# A nanobody against a Hirschia response regulator receiver protein

We began with this nanobody: QVQLVESGGGLVQAGGSLRLSCTASGYSISSDLLAWYRQAPGKERELVAAISNSGRTYYADSVKGRFTISRDNTKNTVSLQMDSLKPEDTAVYYCNAEHDNEENGRYEDFWGQGTQVTVSS

Its target was a response regulator receiver protein from Hirschia: MVIDNAQKSRARNPSILVVDDHANISKLVEAYIIKAGLSHIRIQHADCLEIACLKIESDTPDLILLDNLLPPHFDFRQSIKELDGAFSGPIILFSSEIPINIGEEDADQRLAAIISKDDISSKNFIETIQQQISI

A model of the two together, with the target as the first chain:
Amino acid sequence: MVIDNAQKSRARNPSILVVDDHANISKLVEAYIIKAGLSHIRIQHADCLEIACLKIESDTPDLILLDNLLPPHFDFRQSIKELDGAFSGPIILFSSEIPINIGEEDADQRLAAIISKDDISSKNFIETIQQQISI
Amino acid sequence: QVQLVESGGGLVQAGGSLRLSCTASGYSISSDLLAWYRQAPGKERELVAAISNSGRTYYADSVKGRFTISRDNTKNTVSLQMDSLKPEDTAVYYCNAEHDNEENGRYEDFWGQGTQVTVSS
């Protein structure tokens, strides 16, 4: 069916919004997604929460990868408070260092998963993403 | 080939106005999130204003009330009207577009080369 194929190829492919003040992180995520054979997943980047909120409004992502340190915030919990008004989908904490006391606050329950940036090349990174984005 | 070209920068006295323009070629901006960033010497690039494909806008607190972002999809242009300019607005201003390439399903980030704005006291 031409309509079915065209809708699948032009229908909204799943998307990930990477919220990180370092632009190279989203490029690395995209590279590993492509290497895993998942190039249909669209990757967006926001270097601050304000841009993230505009992009969420424009094209709601299926998943957010949120950095822990996102100036002016020094802790992901503050960033989650700002995102909760705009986004209800899964959020993965994607950080170089994972807070020691994670799991002890209400904001921590908002996270769908936690992944260290050191694990970006691992099978666990790809599997965790696939679990959140019903492929 | 995709290209974003800024114009309208220059030297202006404090309290003056400038209008920056960014024209895209090689593709249509109609579905893009468009933004202006600026970078002063020795500082990190910062977001100044953004406008979504639906026309919603964002402004940094430092420029709110003085700057106006607008888009004209028929001219393939995004503009930044800058009024009541201050010396601290001196920077290189960059046009940015995030484009959803429907043919390959990827988002693409396009940047202009920048235009200098200098505000003298």

Binding was never measured, so every structure and outcome here is a computed prediction. Numbering runs sequentially along each chain, without an antibody scheme.

The nanobody sat against a target helix, with its L33, L47, N53, R56 and Y58 covering target E50, I51, L54, K55, E57 and S58. From CDR3, E98 reached target Q44 and K55, D100 paired with target R42, and Y107 lay across target R42 and Q44.

## CDR2 and CDR3 along the helix and strand

The first mutant combined A50T and E98N, and its predicted affinity was far lower. No reliable pose emerged. Binder A50 had only grazed the helix, whereas E98 had hydrogen-bonded to target Q44 and formed a salt bridge with target K55, making the lost charge the likelier cause.

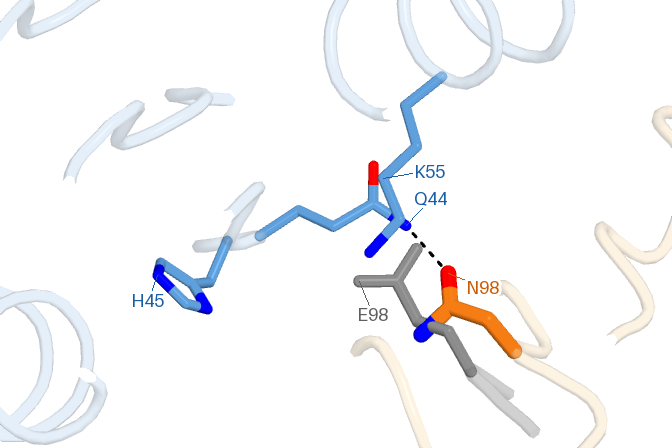
E98N beside target Q44, H45 and K55, with the old side chain gray, the new one orange and target residues blue. Each close-up shows one of several predicted models, with close polar atoms joined by dashes; the description keeps to bonds found in a majority of the models.

With N53Y and G105R, predicted affinity decreased. Binder N53 had hydrogen-bonded to target S58, and G105 had brushed target N13, H40 and R42. Both substitutions added bulk, but the mutant's placement was too uncertain to blame either.

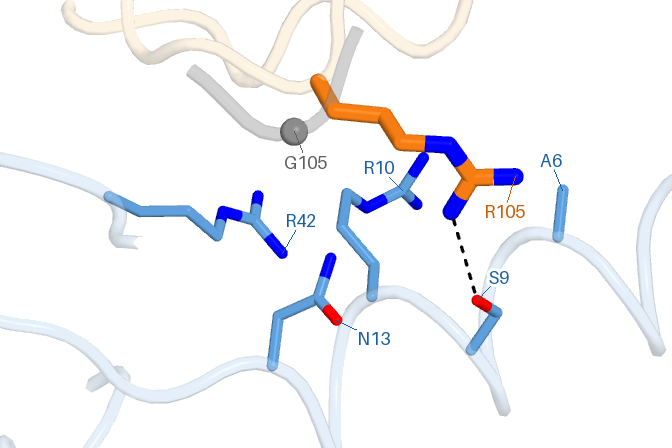
G105R near target R10, N13 and R42.

E98L with R106N lowered predicted affinity sharply. The binding mode became uncertain. Binder R106 had scarcely reached target E30 and S39, so suspicion fell on L98, which could supply neither glutamate's hydrogen bond nor its salt bridge.

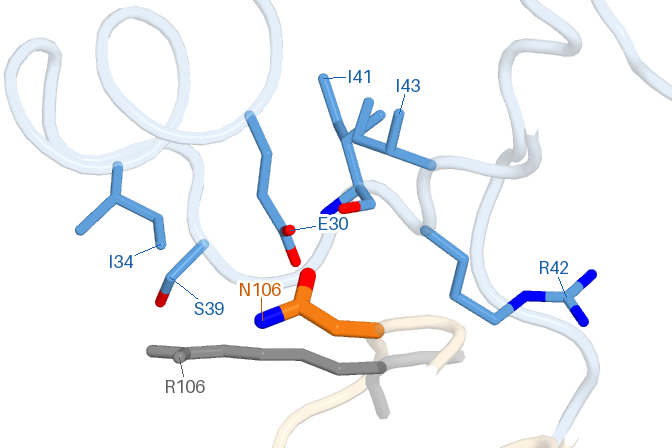
R106N laid onto the parent's pose, near target E30, S39 and I41.

Next came S54K and G105Q, and predicted affinity increased. Binder S54 had lacked a steady partner, while the longer lysine rested on target E57 and hydrogen-bonded to its backbone. The glutamine lay against target R12 and N13, bonding to the latter's backbone. Either extension may have helped, and this mutant became the parent.

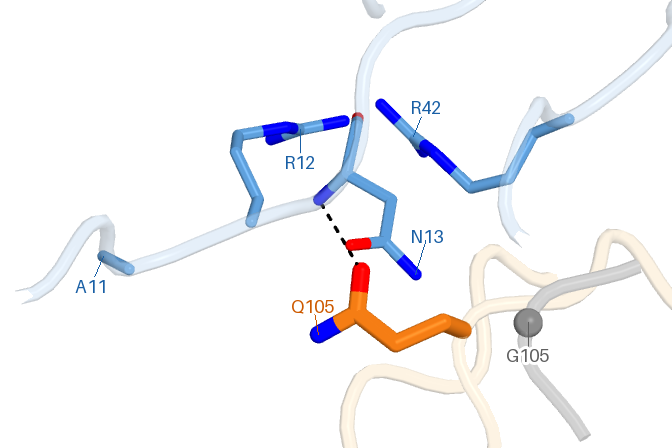
G105Q with target A11, R12, N13 and R42.

For R56V with Y107N, predicted affinity was much lower. The mutant had no dependable pose. In the parent, R56 had touched target E57, while Y107 had covered target R42, I43 and Q44 and hydrogen-bonded to R42 and D59. Asparagine was probably too small to do both jobs.

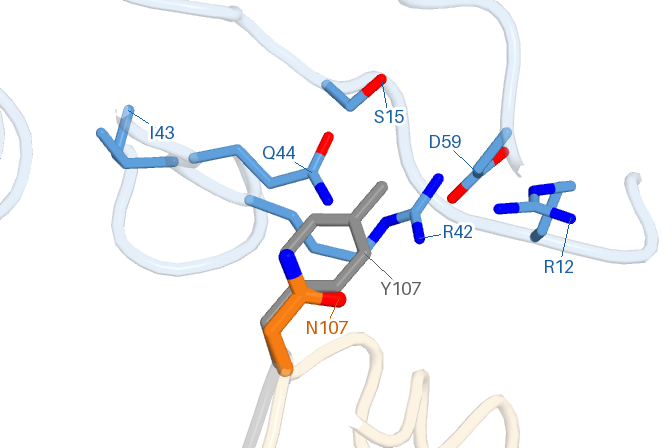
Y107N laid onto the parent's pose, near target R42, Q44 and D59.

L33H and K54T left predicted affinity about the same. Histidine leaned on target K55 as leucine had, but threonine hardly reached target E57. Binder Y37 gained a hydrogen bond to target D47 while Q105 lost touch with target R12. Gains and losses perhaps cancelled, and the parent was retained.

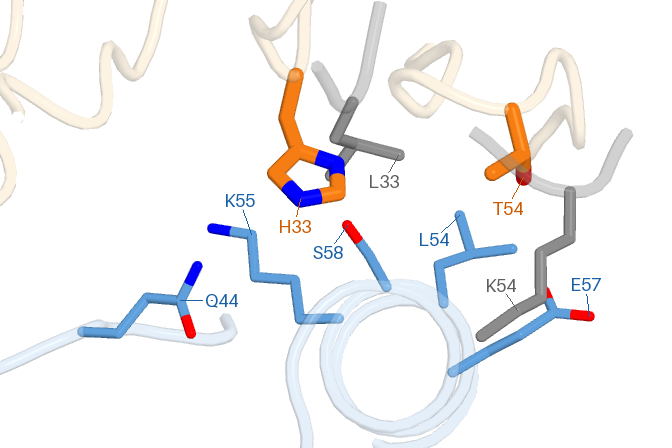
L33H and K54T with target L54, K55, E57 and S58.

## CDR3 and the polar face around target R42

Pairing E98D with N104T gave higher predicted affinity. The shorter acid kept its bonds to target Q44 and K55 and now also nestled against K55, while binder position 104 made no steady contact either way. That pointed tentatively to aspartate. Both substitutions were carried forward, although binder Y58 and Q105 lost contact with target I51 and R12, respectively.

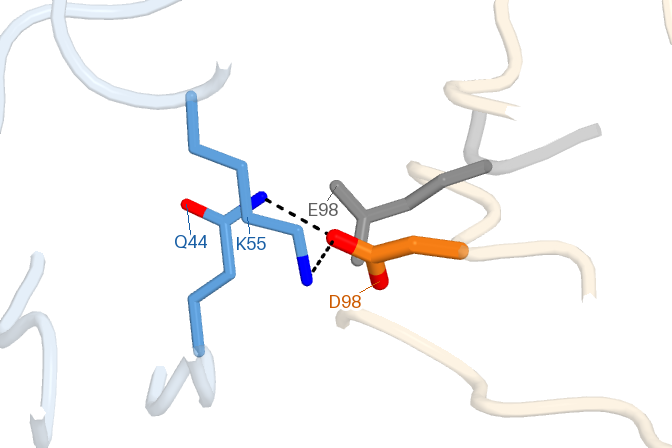
E98D beside target Q44 and K55.

Y58W with R106I brought a large decrease in predicted affinity. The complex was left poorly defined. Binder R106 had by now formed a salt bridge with target E30 and hydrogen bonds to the target backbone at S39 and I41, all impossible for an isoleucine side chain. Tryptophan may also have crowded target E50, where Y58 had rested.

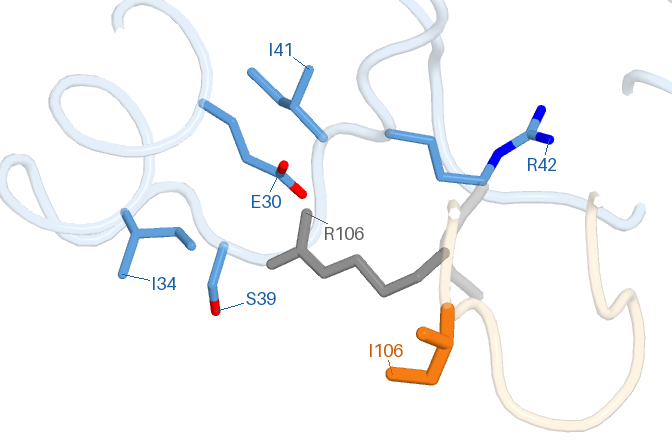
R106I laid onto the parent's pose, near target E30, S39 and I41.

The R56I and D98Y mutant also had far lower predicted affinity. Isoleucine still touched target E57, and tyrosine lay on target Q44 and K55, but the salt bridges to E57 and K55 and the hydrogen bond to Q44 were gone. Packing alone apparently could not replace them.

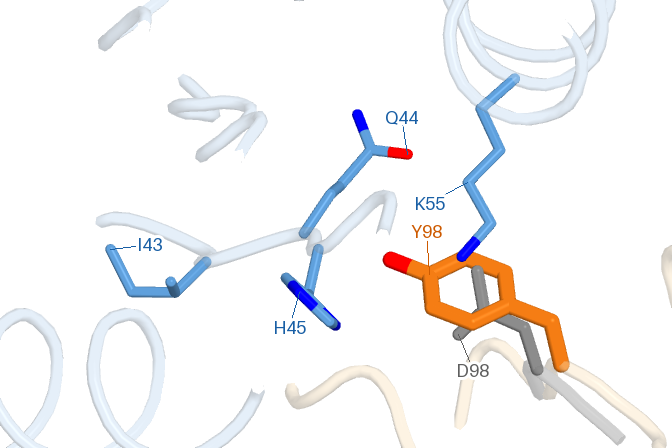
D98Y among target I43, Q44, H45 and K55.

When R106K was joined by Y107H, predicted affinity decreased steeply. No trustworthy placement remained. Lysine preserved the charge that had faced target E30, whereas histidine lacked the reach and hydroxyl of tyrosine, plausibly costing the bonds to target R42 and D59.

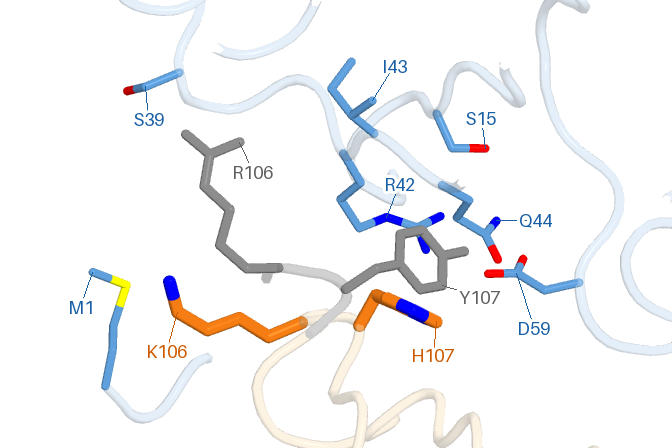
Y107H and R106K with target S39, R42, Q44 and D59.

Combined instead with R56S, R106K left predicted affinity essentially unchanged. Serine hydrogen-bonded to target E57 and lysine to the backbone of target S39, though both arginine salt bridges disappeared. Neither arginine therefore seemed indispensable, which implicated Y107H in the previous mutant. The parent stayed in place.

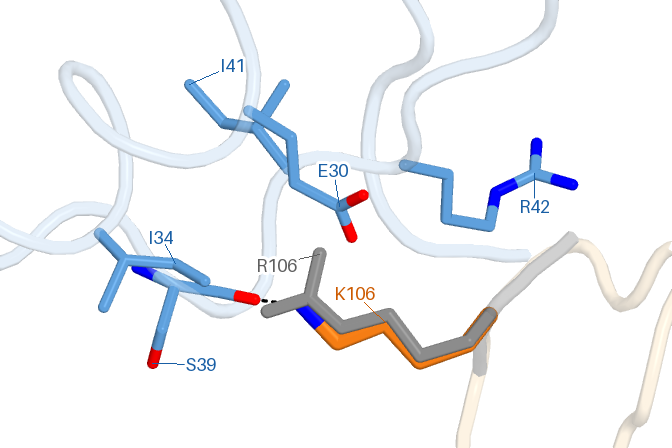
R106K near target E30, S39 and I41.

## CDR1 on the helix, CDR3 alongside

With L33F and N53D, predicted affinity was higher. Leucine had covered target L54 and K55, and the larger ring extended to target I51, plausibly burying more nonpolar surface. Aspartate kept the hydrogen bond to target S58. Binder Y58 also gained contact with target C48 and I51, and Y107 bonded to target Q44. This became the new parent.

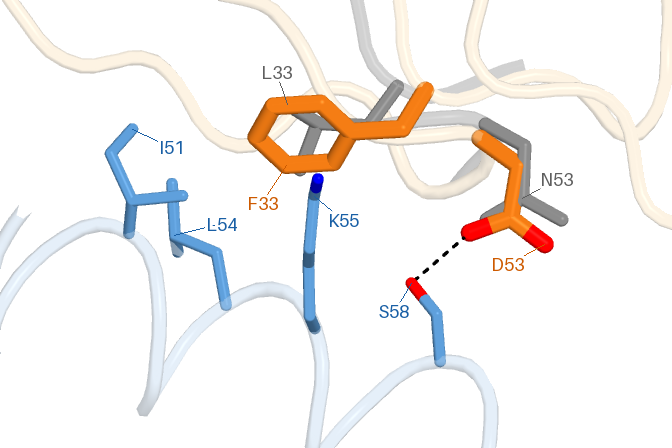
L33F and N53D with target I51, L54, K55 and S58.

F33R plus D98N decreased predicted affinity greatly. The mutant could not be placed with confidence. Both binder positions had contacted target K55, so adding a positive charge while removing a negative one probably made that lysine an unfavorable neighbor.

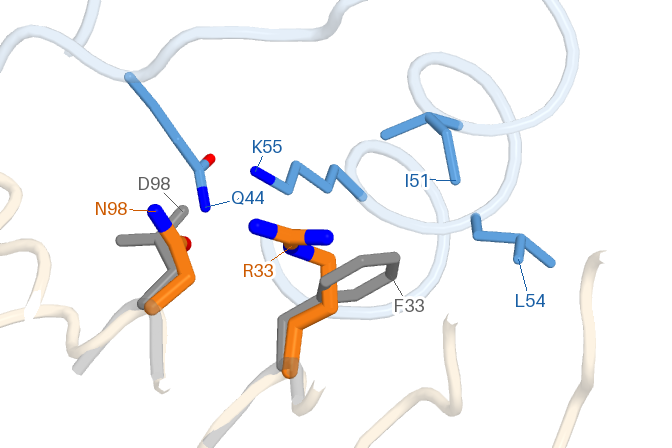
F33R and D98N laid onto the parent's pose, near target Q44, I51, L54 and K55.

Predicted affinity was lower for F33L with Q105Y. Leucine touched the same helix residues as phenylalanine, while tyrosine traded glutamine's backbone bond at target N13 for one to its side chain and spread onto target H40 and R42. However, the pose shifted: binder Y58 left target C48 and I51, and D98 lost its bond to target Q44. Those losses may have outweighed the gains.

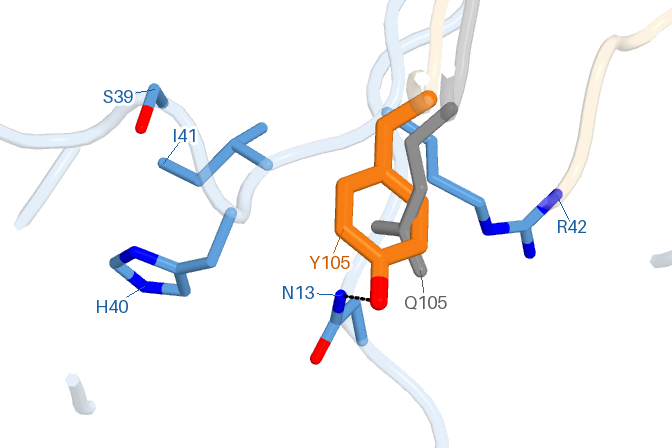
Q105Y near target N13, H40 and R42, with the parent laid onto the new pose.

Q105Y alongside Y107E made predicted affinity much lower. Glutamate found target K55 and the backbone of target H45, but gave up tyrosine's hydrogen bonds to target R42, Q44 and D59. Binder Y105 merely rested on target N13, and D100 lost its pairing with target R12. The new salt bridge to K55 was apparently poor compensation.

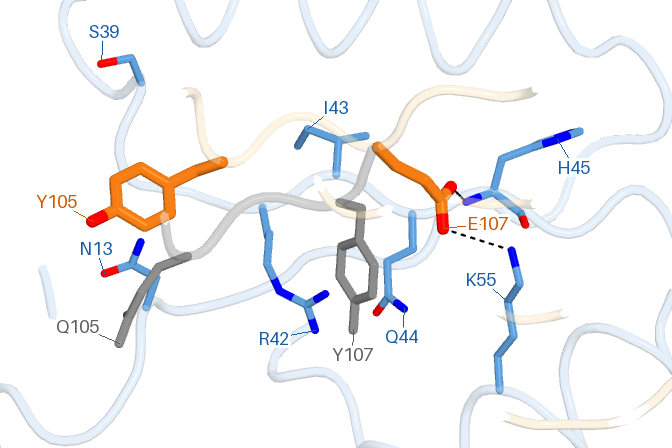
Y107E and Q105Y with target N13, R42, Q44, H45 and K55.

After F33Y and D109N, predicted affinity decreased substantially. Tyrosine kept target I51 and K55 but lost L54, and neutralizing binder D109 removed a salt bridge to target K27. The hydroxyl on a nonpolar patch, the missing charge, or both could have been responsible.

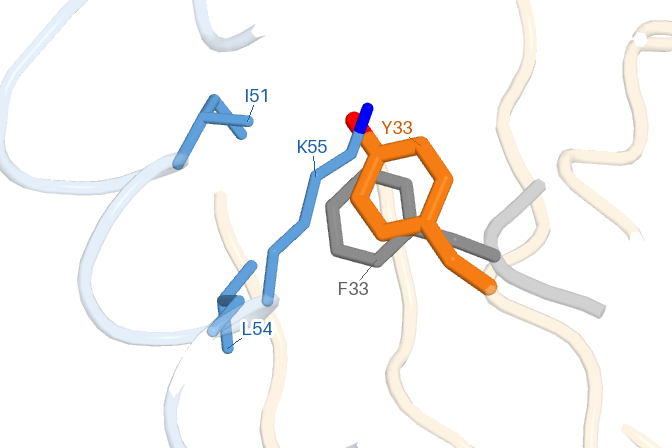
F33Y beside target I51, L54 and K55.

Restoring two starting residues, through F33L and D98E, gave far lower predicted affinity. Leucine lost target I51, while glutamate kept its bonds to target Q44 and K55. Binder Y37 and Y107 lost hydrogen bonds to target D47 and Q44, and Y58 left target C48. This suggested a looser fit, though the contacts did not fully explain so large a drop.

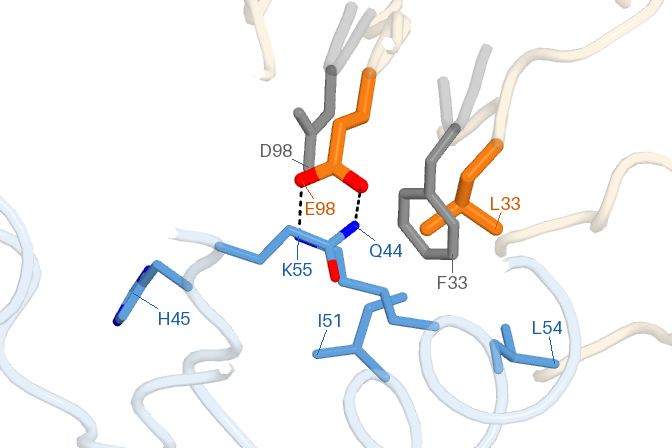
F33L and D98E with target Q44, I51, L54 and K55.

## The whole interface

The best design carried L33F, N53D, S54K, E98D, N104T and G105Q, with a confidently modelled interface and far higher predicted affinity than the start.

Its sequence was: QVQLVESGGGLVQAGGSLRLSCTASGYSISSDFLAWYRQAPGKERELVAAISDKGRTYYADSVKGRFTISRDNTKNTVSLQMDSLKPEDTAVYYCNADHDNEETQRYEDFWGQGTQVTVSS

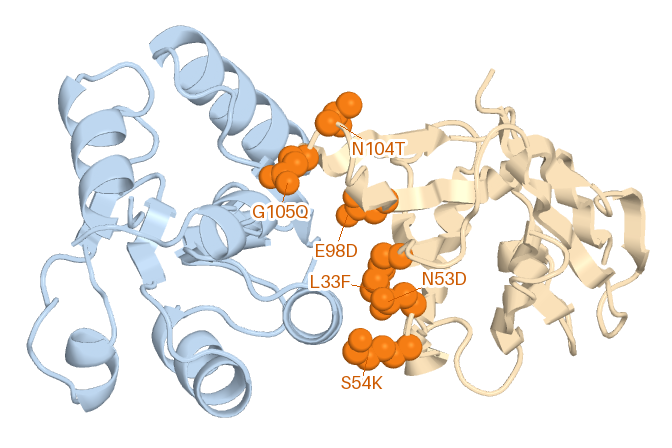
The final complex, with the target pale blue, the binder pale orange and side chains differing from the start as orange spheres.

Because substitutions came in pairs, preferences at single positions remained inferences. At the center, the predictions favored phenylalanine at binder position 33 over target I51, L54 and K55, a short acid at 98 facing target Q44 and K55, and tyrosine at 107 spanning target R42, Q44 and D59.

Around that core, they favored keeping binder Y58 on the helix, D53 bonded to target S58, Q105 at the backbone of target N13, a positive side chain at 106 near target S39, and D109 opposite target K27. Binder positions 54 and 56 tolerated smaller polar residues. The predictions argued against removing the acid at 98, replacing Y107, putting arginine at 33, or gaining contacts at the rim at the expense of the core.